# A nanobody against shikimate kinase, one side chain at a time

Our target is bacterial shikimate kinase: MTIFLCGFMGCGKTTVGEILAKQLGLPLIDTDAYIVEQEGRSIPEIFAQEGEPYFRKVEAQAIRTLCTKNAVIACGGGAMLNPDSAAYARENGAVVLLNESFDTCYARIQGDTNRPIVQRSTKEELHQLFDQRAGIYRAHASHVVDGGVSPEQMAERVAAAVQ

Our starting binder is this nanobody: QVQLQESGGGLVQPGGSLRLSCAASGFTDSIDLMGWFRQAPGKEREFVAASVRRNGRTNYADSVKGRFTISTDNAKNTVYLQMNSLNSGDTAVYYCAAALKRQYPDDYGDDYDYWGQGTQVTVSS

Predicted starting complex, target first:
Amino acid sequence: MTIFLCGFMGCGKTTVGEILAKQLGLPLIDTDAYIVEQEGRSIPEIFAQEGEPYFRKVEAQAIRTLCTKNAVIACGGGAMLNPDSAAYARENGAVVLLNESFDTCYARIQGDTNRPIVQRSTKEELHQLFDQRAGIYRAHASHVVDGGVSPEQMAERVAAAVQ
Amino acid sequence: QVQLQESGGGLVQPGGSLRLSCAASGFTDSIDLMGWFRQAPGKEREFVAASVRRNGRTNYADSVKGRFTISTDNAKNTVYLQMNSLNSGDTAVYYCAAALKRQYPDDYGDDYDYWGQGTQVTVSS
């Protein structure tokens, strides 16, 4: 079973993923760490050297390959926006949306003043991005788990949904 | 590709001023954000200031607010850091950095994509 966790930046994919993987006795694989290992270079280096379209192609291929793993996969916020990647992941595993509110996601993001997204974006701009993506995540997911609860409760709900 | 070249570092007395420059060359049209970081010996690199190219918004680390000013000359693809009222805590290698526009902003690659080689700033008593 391959369980992909998706959602907006700040929704808790890594935290919930760590707990879920421990509960299920499965490894946690972070998609960006996987890509870094396969490419032999950092994500910013890939963007700088090859550009975003190349990165998105590598990201899509990583999703397909990770479907062969028995693991919990923490995806970046863009991974499941790709309709072909999402469809493949749903057919070969589960795609679970961690459906946190914008306010919760923003609260988690805004404190990291070293991140370019915080430096370049107003709260309103991020809210518009969140709203733009909300329908896409939901349409692309096989399961939706509502936020507003602890990471432990989120992990329990994800485990129940994919059984 | 983008290349970044810093200049303007040097020795300065406490209370003094320096102006750093960073010229960007290459395929600069995609740059959305330019900024300054610094790294003191034995410390992690830390954010200093950034300027958003599309609208001129600026952000500063708390430790430099009111003393440092970031500015740009977009015609020259150059960003400046005016550093006033310098103290020994400002001694570091200063790095220019640039982040590209993202068509699909997300968690991945949410870091600066290009870095300069650094310029040393030393504030000696």
């Amino acid at each position: 079973m391959t369980i992909f966790l998706c959602g907006f930046m700040g929704c808790g994919k890594t935290t919930v993923g760590e707990i879920l993987a421990k509960q299920l006795g499965l490894p946690l694989i972070d998609t960006d760490a996987y890509i870094v290992e396969q490419e032999g270079r950092s994500i910013p280096e890939i963007f700088a050297q090859e550009g975003e379209p190349y990165f998105r192609k590598v990201e899509a291929q990583a999703i397909r390959t990770l479907c062969t793993k028995n693991a919990v996969i923490a995806c970046g916020g863009g991974a499941m926006l790709n309709p072909d990647s999402a469809a493949y992941a749903r057919e070969n595993g589960a795609v679970v949306l961690l459906n946190e509110s914008f306010d919760t996601c923003y609260a988690r993001i805004q404190g990291d003043t070293n991140r370019p997204i915080v430096q370049r974006s107003t709260k309103e701009e991020l809210h518009q991005l969140f709203d733009q993506r909300a329908g896409i995540y939901r349409a692309h997911a096989s399961h939706v788990v509502d936020g507003g609860v602890s990471p432990e409760q989120m992990a329990e709900r994800v485990a129940a949904a994919v059984q | 590709q983008v290349q970044l070249q810093e200049s303007g570092g040097g020795l300065v007395q406490p209370g003094g001023s320096l102006r750093l420059s960073c010229a960007a060359s290459g395929f600069t049209d995609s740059i959305d954000l330019m900024g300054w970081f610094r790294q003191a010996p034995g410390k992690e690199r830390e954010f200093v200031a950034a300027s958003v190219r599309r609208n001129g918004r600026t952000n500063y680390a708390d430790s430099v607010k009111g003393r440092f000013t970031i500015s740009t000359d977009n015609a020259k693809n150059t960003v400046y850091l005016q550093m006033n009222s310098l103290n020994s805590g400002d001694t570091a290698v200063y790095y220019c950095a640039a982040a590209l526009k993202r068509q699909y902003p997300d968690d991945y690659g949410d870091d600066y994509d290009y870095w300069g080689q650094g310029t040393q700033v030393t504030v000696s008593s």

At the site, the binder's CDR3 lies along target residues including M9, K13, F47 and R56, while all three CDRs meet the target's R115–T122 stretch. Numbering is sequential along each chain, with no antibody scheme. Every structure and outcome you'll meet is computed, not measured. Each step mutates the best design so far, which we call the reference.

## 1. D106→V

In CDR3, D106 forms a salt bridge with target R56 and contacts G77 and the G78 backbone, but sits near the like-charged E59. The complex with the D106→V variant is predicted to be tighter than the starting one, so this becomes our reference.

Valine packs against target I43 and F47. A small hydrophobic group probably suits this neighborhood better than a carboxylate, even at the cost of a salt bridge.

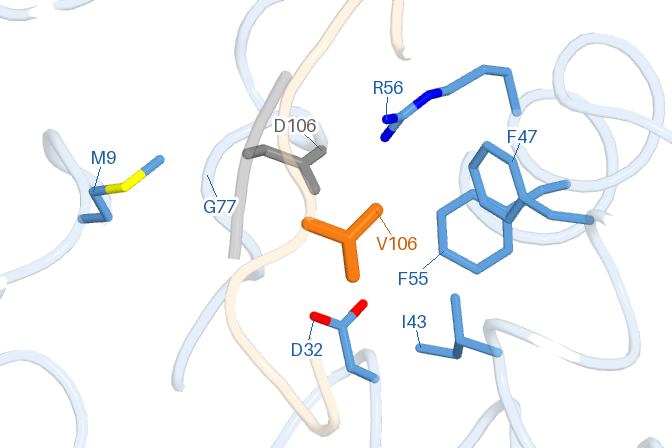
D106→V near target I43, F47 and R56, with the old side chain gray, the new one orange and target residues blue. The close-ups each come from a single predicted structure, whose polar contacts are dashed; the text goes by what most predictions agree on, which may be fewer bonds.

## 2. A99→W

A99, also in CDR3, only grazes target P116 and R120. We evaluate A99→W, and the result is a tighter predicted binder than the reference, so we carry both mutations forward.

Tryptophan rests against target P116, I117 and R120. Its broad ring seems to fill space that alanine left empty, outweighing the loss of hydrogen bonds from binder R54 and L100 to R120.

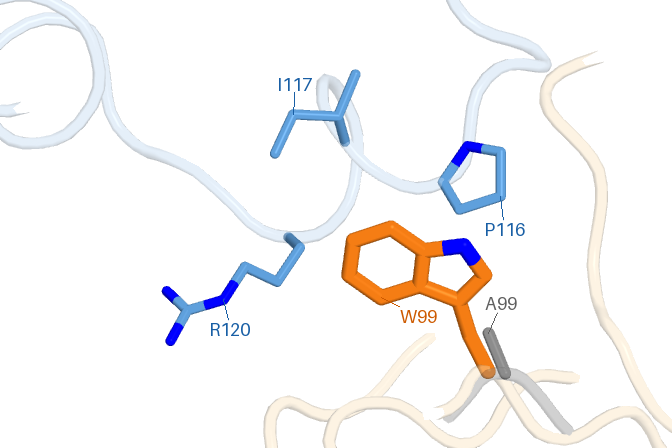
A99→W with target P116, I117 and R120.

## 3. Y114→W

Y114, at the end of CDR3, lies against target A48 and hydrogen-bonds to its backbone. The Y114→W variant's predicted affinity seems about the same as the reference's, so we keep tyrosine.

Tryptophan retains the packing but drops the hydrogen bond, which suggests that this bond contributes little.

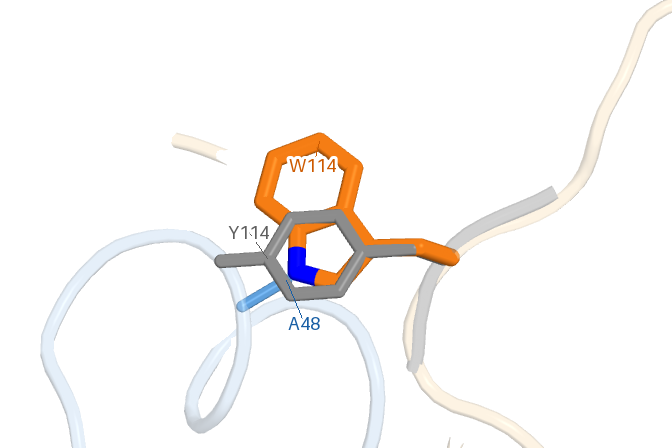
Y114→W beside target A48.

## 4. D107→I

In CDR3, D107 touches target M9 and forms salt bridges with K13 and R115. Here's the takeaway for D107→I: predicted binding deteriorates.

Isoleucine reaches M9 and R115 but cannot pair with a charge, and binder D110 loses its own bridge to R115. This basic patch probably needs an acidic partner.

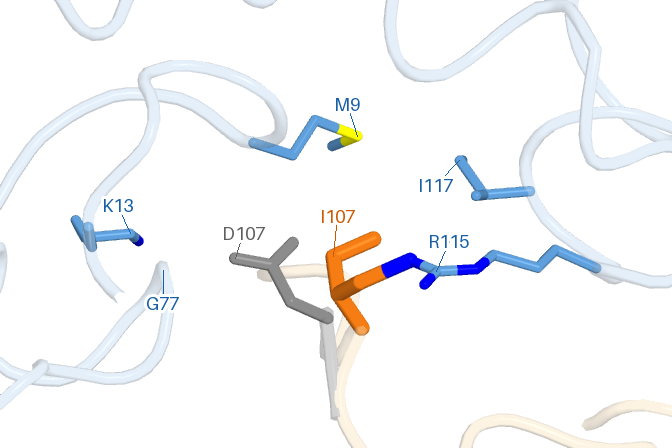
D107→I among target M9, K13 and R115.

## 5. G109→S

G109 in CDR3 just brushes target P44. The modeled complex with the G109→S variant is less tight than the reference's.

Serine makes only glancing contact with target D32, I43 and P44, while binder D107 and D110 both lose their salt bridges to R115. Perhaps glycine permits a backbone shape that aims those neighbors at the arginine.

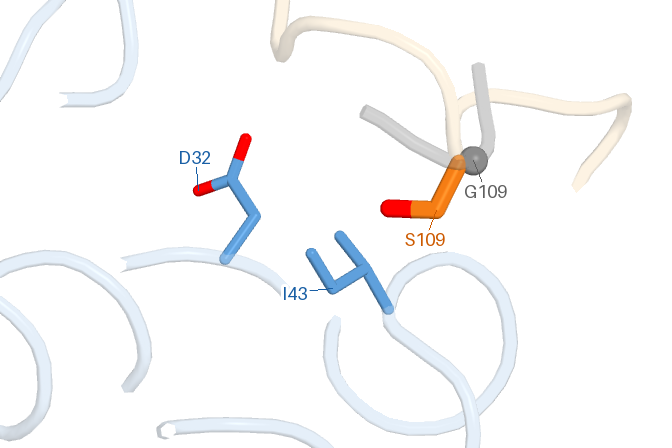
G109→S near target D32 and I43.

## 6. V106→H

Back in the middle of CDR3, V106 sits against target I43 and F47. With V106→H, we get a looser predicted binder than the reference.

Histidine keeps both contacts and adds target F55 and a backbone hydrogen bond to R115. But binder D107 loses its bridge to R115, and P105 leaves target L129. The larger, more polar ring may displace the surrounding loop.

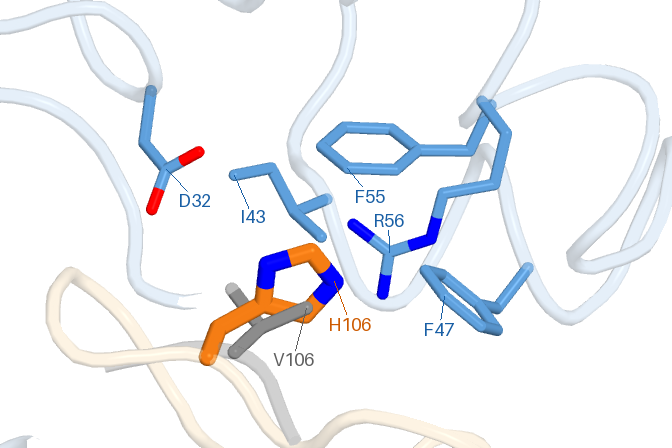
V106→H with target I43, F47 and F55.

## 7. V106→D

Now we trade that same valine, with its contacts to target I43 and F47, for the original aspartate. Compared with the reference, the V106→D variant's computed affinity is far lower.

The pose shifts: aspartate lies by target F8 and M9 and pairs with R133, while binder W99 loses target I117. As in step 1, a salt bridge here appears to be a poor substitute for compact hydrophobic packing.

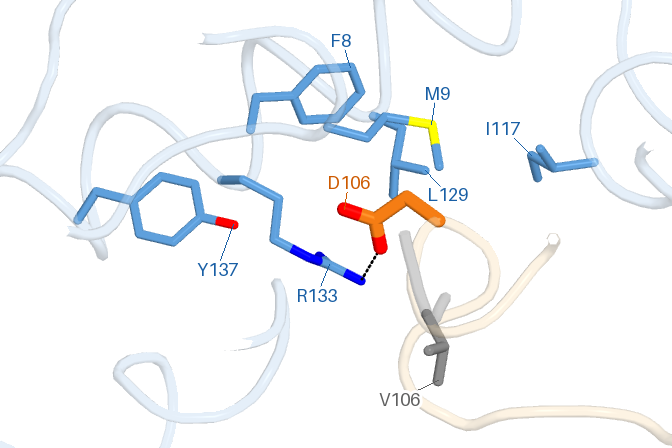
V106→D near target F8, M9 and R133, with the old binder laid onto the new pose.

## 8. Y114→Q

We return to binder Y114, which packs and hydrogen-bonds at target A48. The message from Y114→Q is that predicted binding holds roughly steady, and the reference stays.

Glutamine scarcely reaches A48, though binder Q1 now contacts it. Taken with the tryptophan result, this suggests a tolerant position.

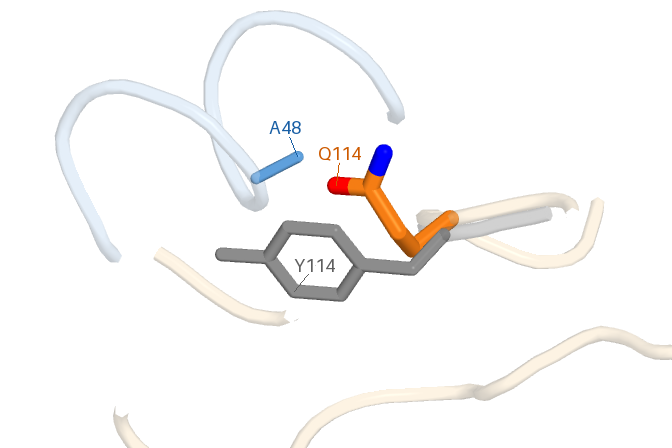
Y114→Q beside target A48.

## 9. L33→A

In CDR1, L33 leans on target P116 and R120. The L33→A variant is predicted to form a far weaker complex than the reference does.

Alanine keeps no lasting contact, and binder D32 next door loses its packing and salt bridge with R120. New polar contacts from CDR2 to target E125 don't compensate. Leucine likely both covers this surface and steadies its neighbor.

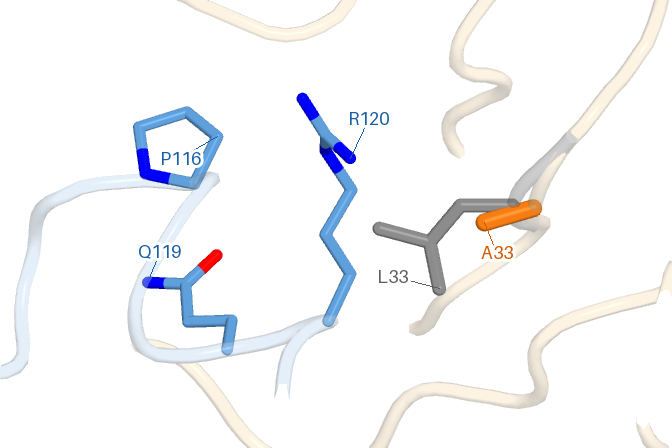
L33→A facing target P116, Q119 and R120.

## 10. R57→N

R57 in CDR2 hydrogen-bonds to the backbone of target Q119 and R120 and lies against T122. Evaluating R57→N gives a much looser predicted binder than the reference.

Asparagine loses both bonds and hardly reaches T122, and several CDR3 contacts disappear too. Arginine's length and hydrogen-bond donors probably anchor this side of the interface.

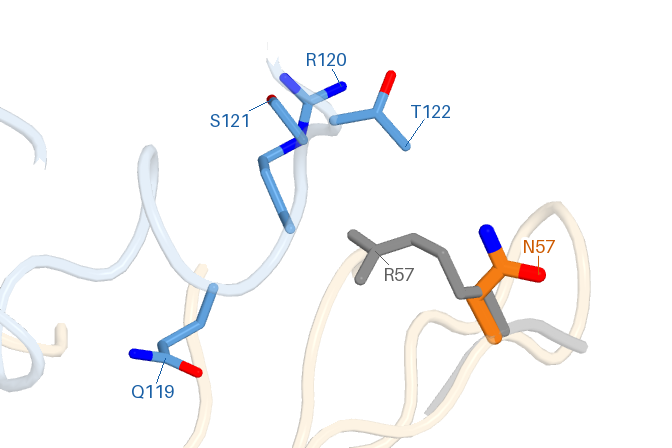
R57→N along target Q119 to T122.

## 11. D32→W

The binder's D32, in CDR1, packs against target R120 and forms a salt bridge with it. Next to the reference, the expected affinity of D32→W is far lower.

The variant has no reliable modeled pose, so we can't read its contacts. Lost charge, added bulk or both could be responsible.

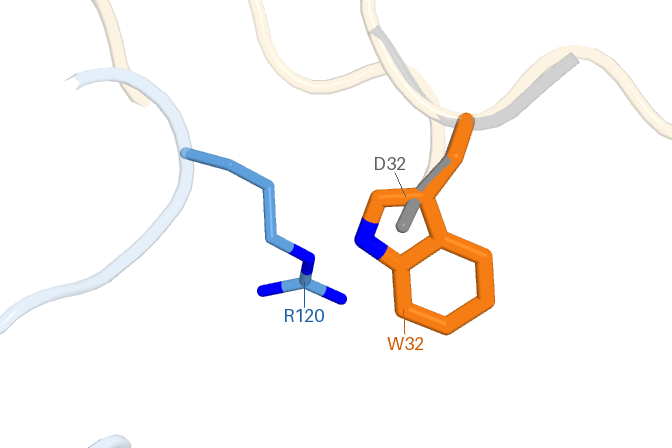
D32→W by target R120, with the variant laid onto the earlier design's pose.

## 12. N59→Q

In the reference, N59 of CDR2 only skims target V118 and Q119. For N59→Q, the takeaway is essentially unchanged predicted binding, so asparagine stays.

Glutamine likewise just grazes Q119. Lengthening this marginal amide seems neither to add nor to disturb much.

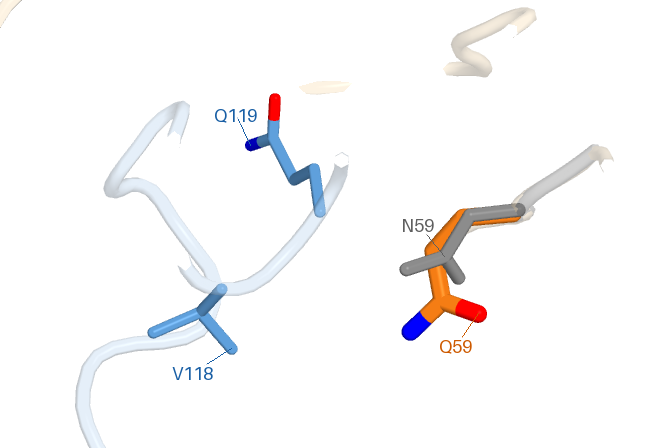
N59→Q near target V118 and Q119.

## 13. D111→P

D111 in CDR3 makes only faint contact with target P44 and P116. The complex with the D111→P variant is predicted to be far weaker than the reference's.

No dependable pose emerges, and such faint original contacts don't explain the drop. Proline may force the backbone into a shape that misplaces binder D110 and Y112.

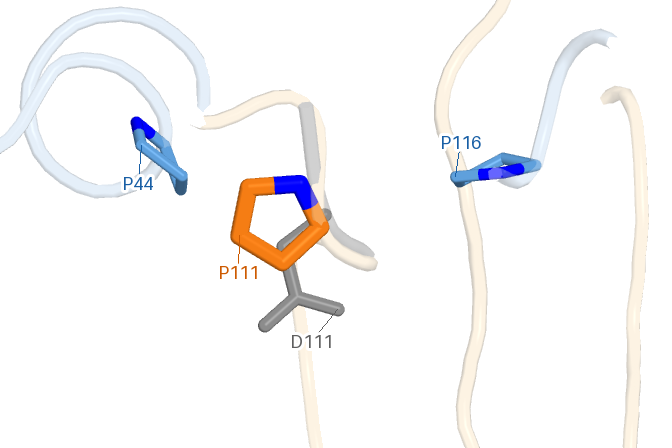
D111→P with target P44 and P116.

## 14. Y112→R

Y112 in CDR3 rests on target P116 and Q119 and hydrogen-bonds to the latter. When we test Y112→R, the result is a far looser predicted binder than the reference.

Its placement on the target is uncertain. Plausibly, losing the aromatic ring costs packing, and a positive charge is unwelcome near a stretch carrying R115 and R120.

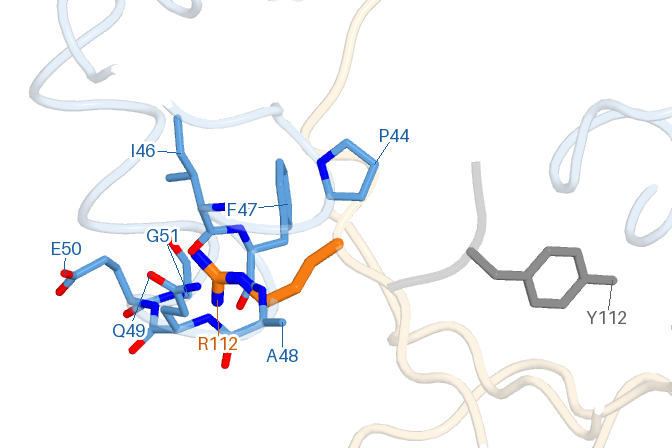
Y112→R with target P44 and I46 to G51, the variant laid onto the earlier design's pose.

## 15. D32→N

Here we swap binder D32, the salt-bridge partner of target R120, for its neutral counterpart. The D32→N variant's computed affinity is far below the reference's.

Again, no trustworthy pose appears. Asparagine is nearly aspartate's size, so bulk alone can't explain both substitutions here. The negative charge is probably what matters.

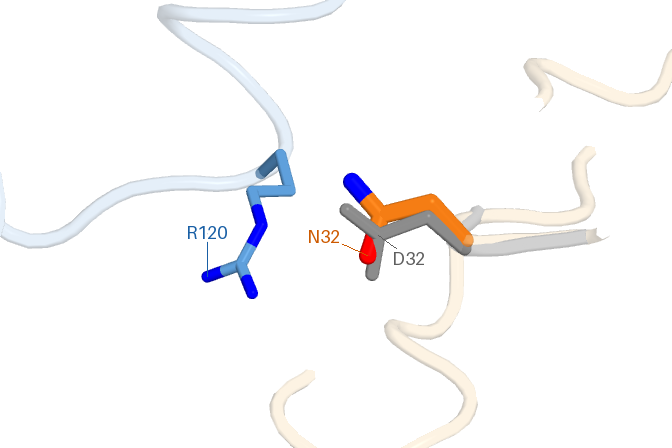
D32→N by target R120, with the variant laid onto the earlier design's pose.

## What this target wants

The best design overall carries D106→V and A99→W, has a confidently modeled interface, and is predicted to bind far better than the start: QVQLQESGGGLVQPGGSLRLSCAASGFTDSIDLMGWFRQAPGKEREFVAASVRRNGRTNYADSVKGRFTISTDNAKNTVYLQMNSLNSGDTAVYYCAAWLKRQYPVDYGDDYDYWGQGTQVTVSS

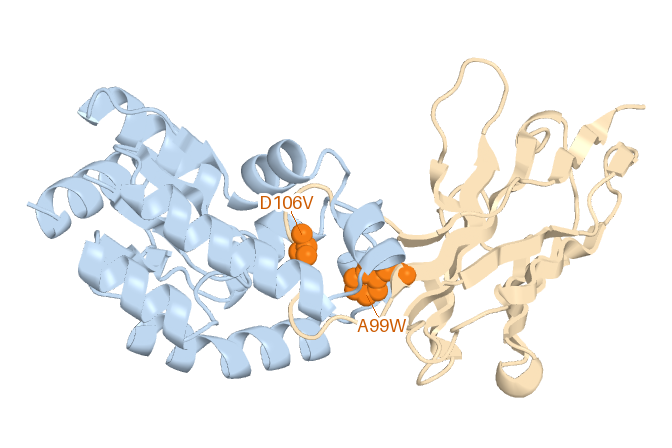
The whole final complex, with the target pale blue, the binder pale orange and the side chains that differ from the start as orange spheres.

The predictions favor a firm hold on the target's P116–T122 stretch. On the binder, that means a large aromatic at 99, leucine's hydrophobic bulk at 33, tyrosine at 112, a long hydrogen-bond donor at 57, and an acid at 32 to meet target R120.

Along the middle of CDR3, they favor a compact hydrophobe at 106 against target I43 and F47, beside an acid at 107 for target K13 and R115. Binder positions 59 and 114 tolerate the substitutions tried, without gain.

They argue against removing those acids, shortening 33 or 57, and placing histidine or aspartate at 106 or arginine at 112. And even where contact is faint, they favor keeping glycine at 109 and avoiding proline at 111, probably because the loop's shape holds the other contacts in place.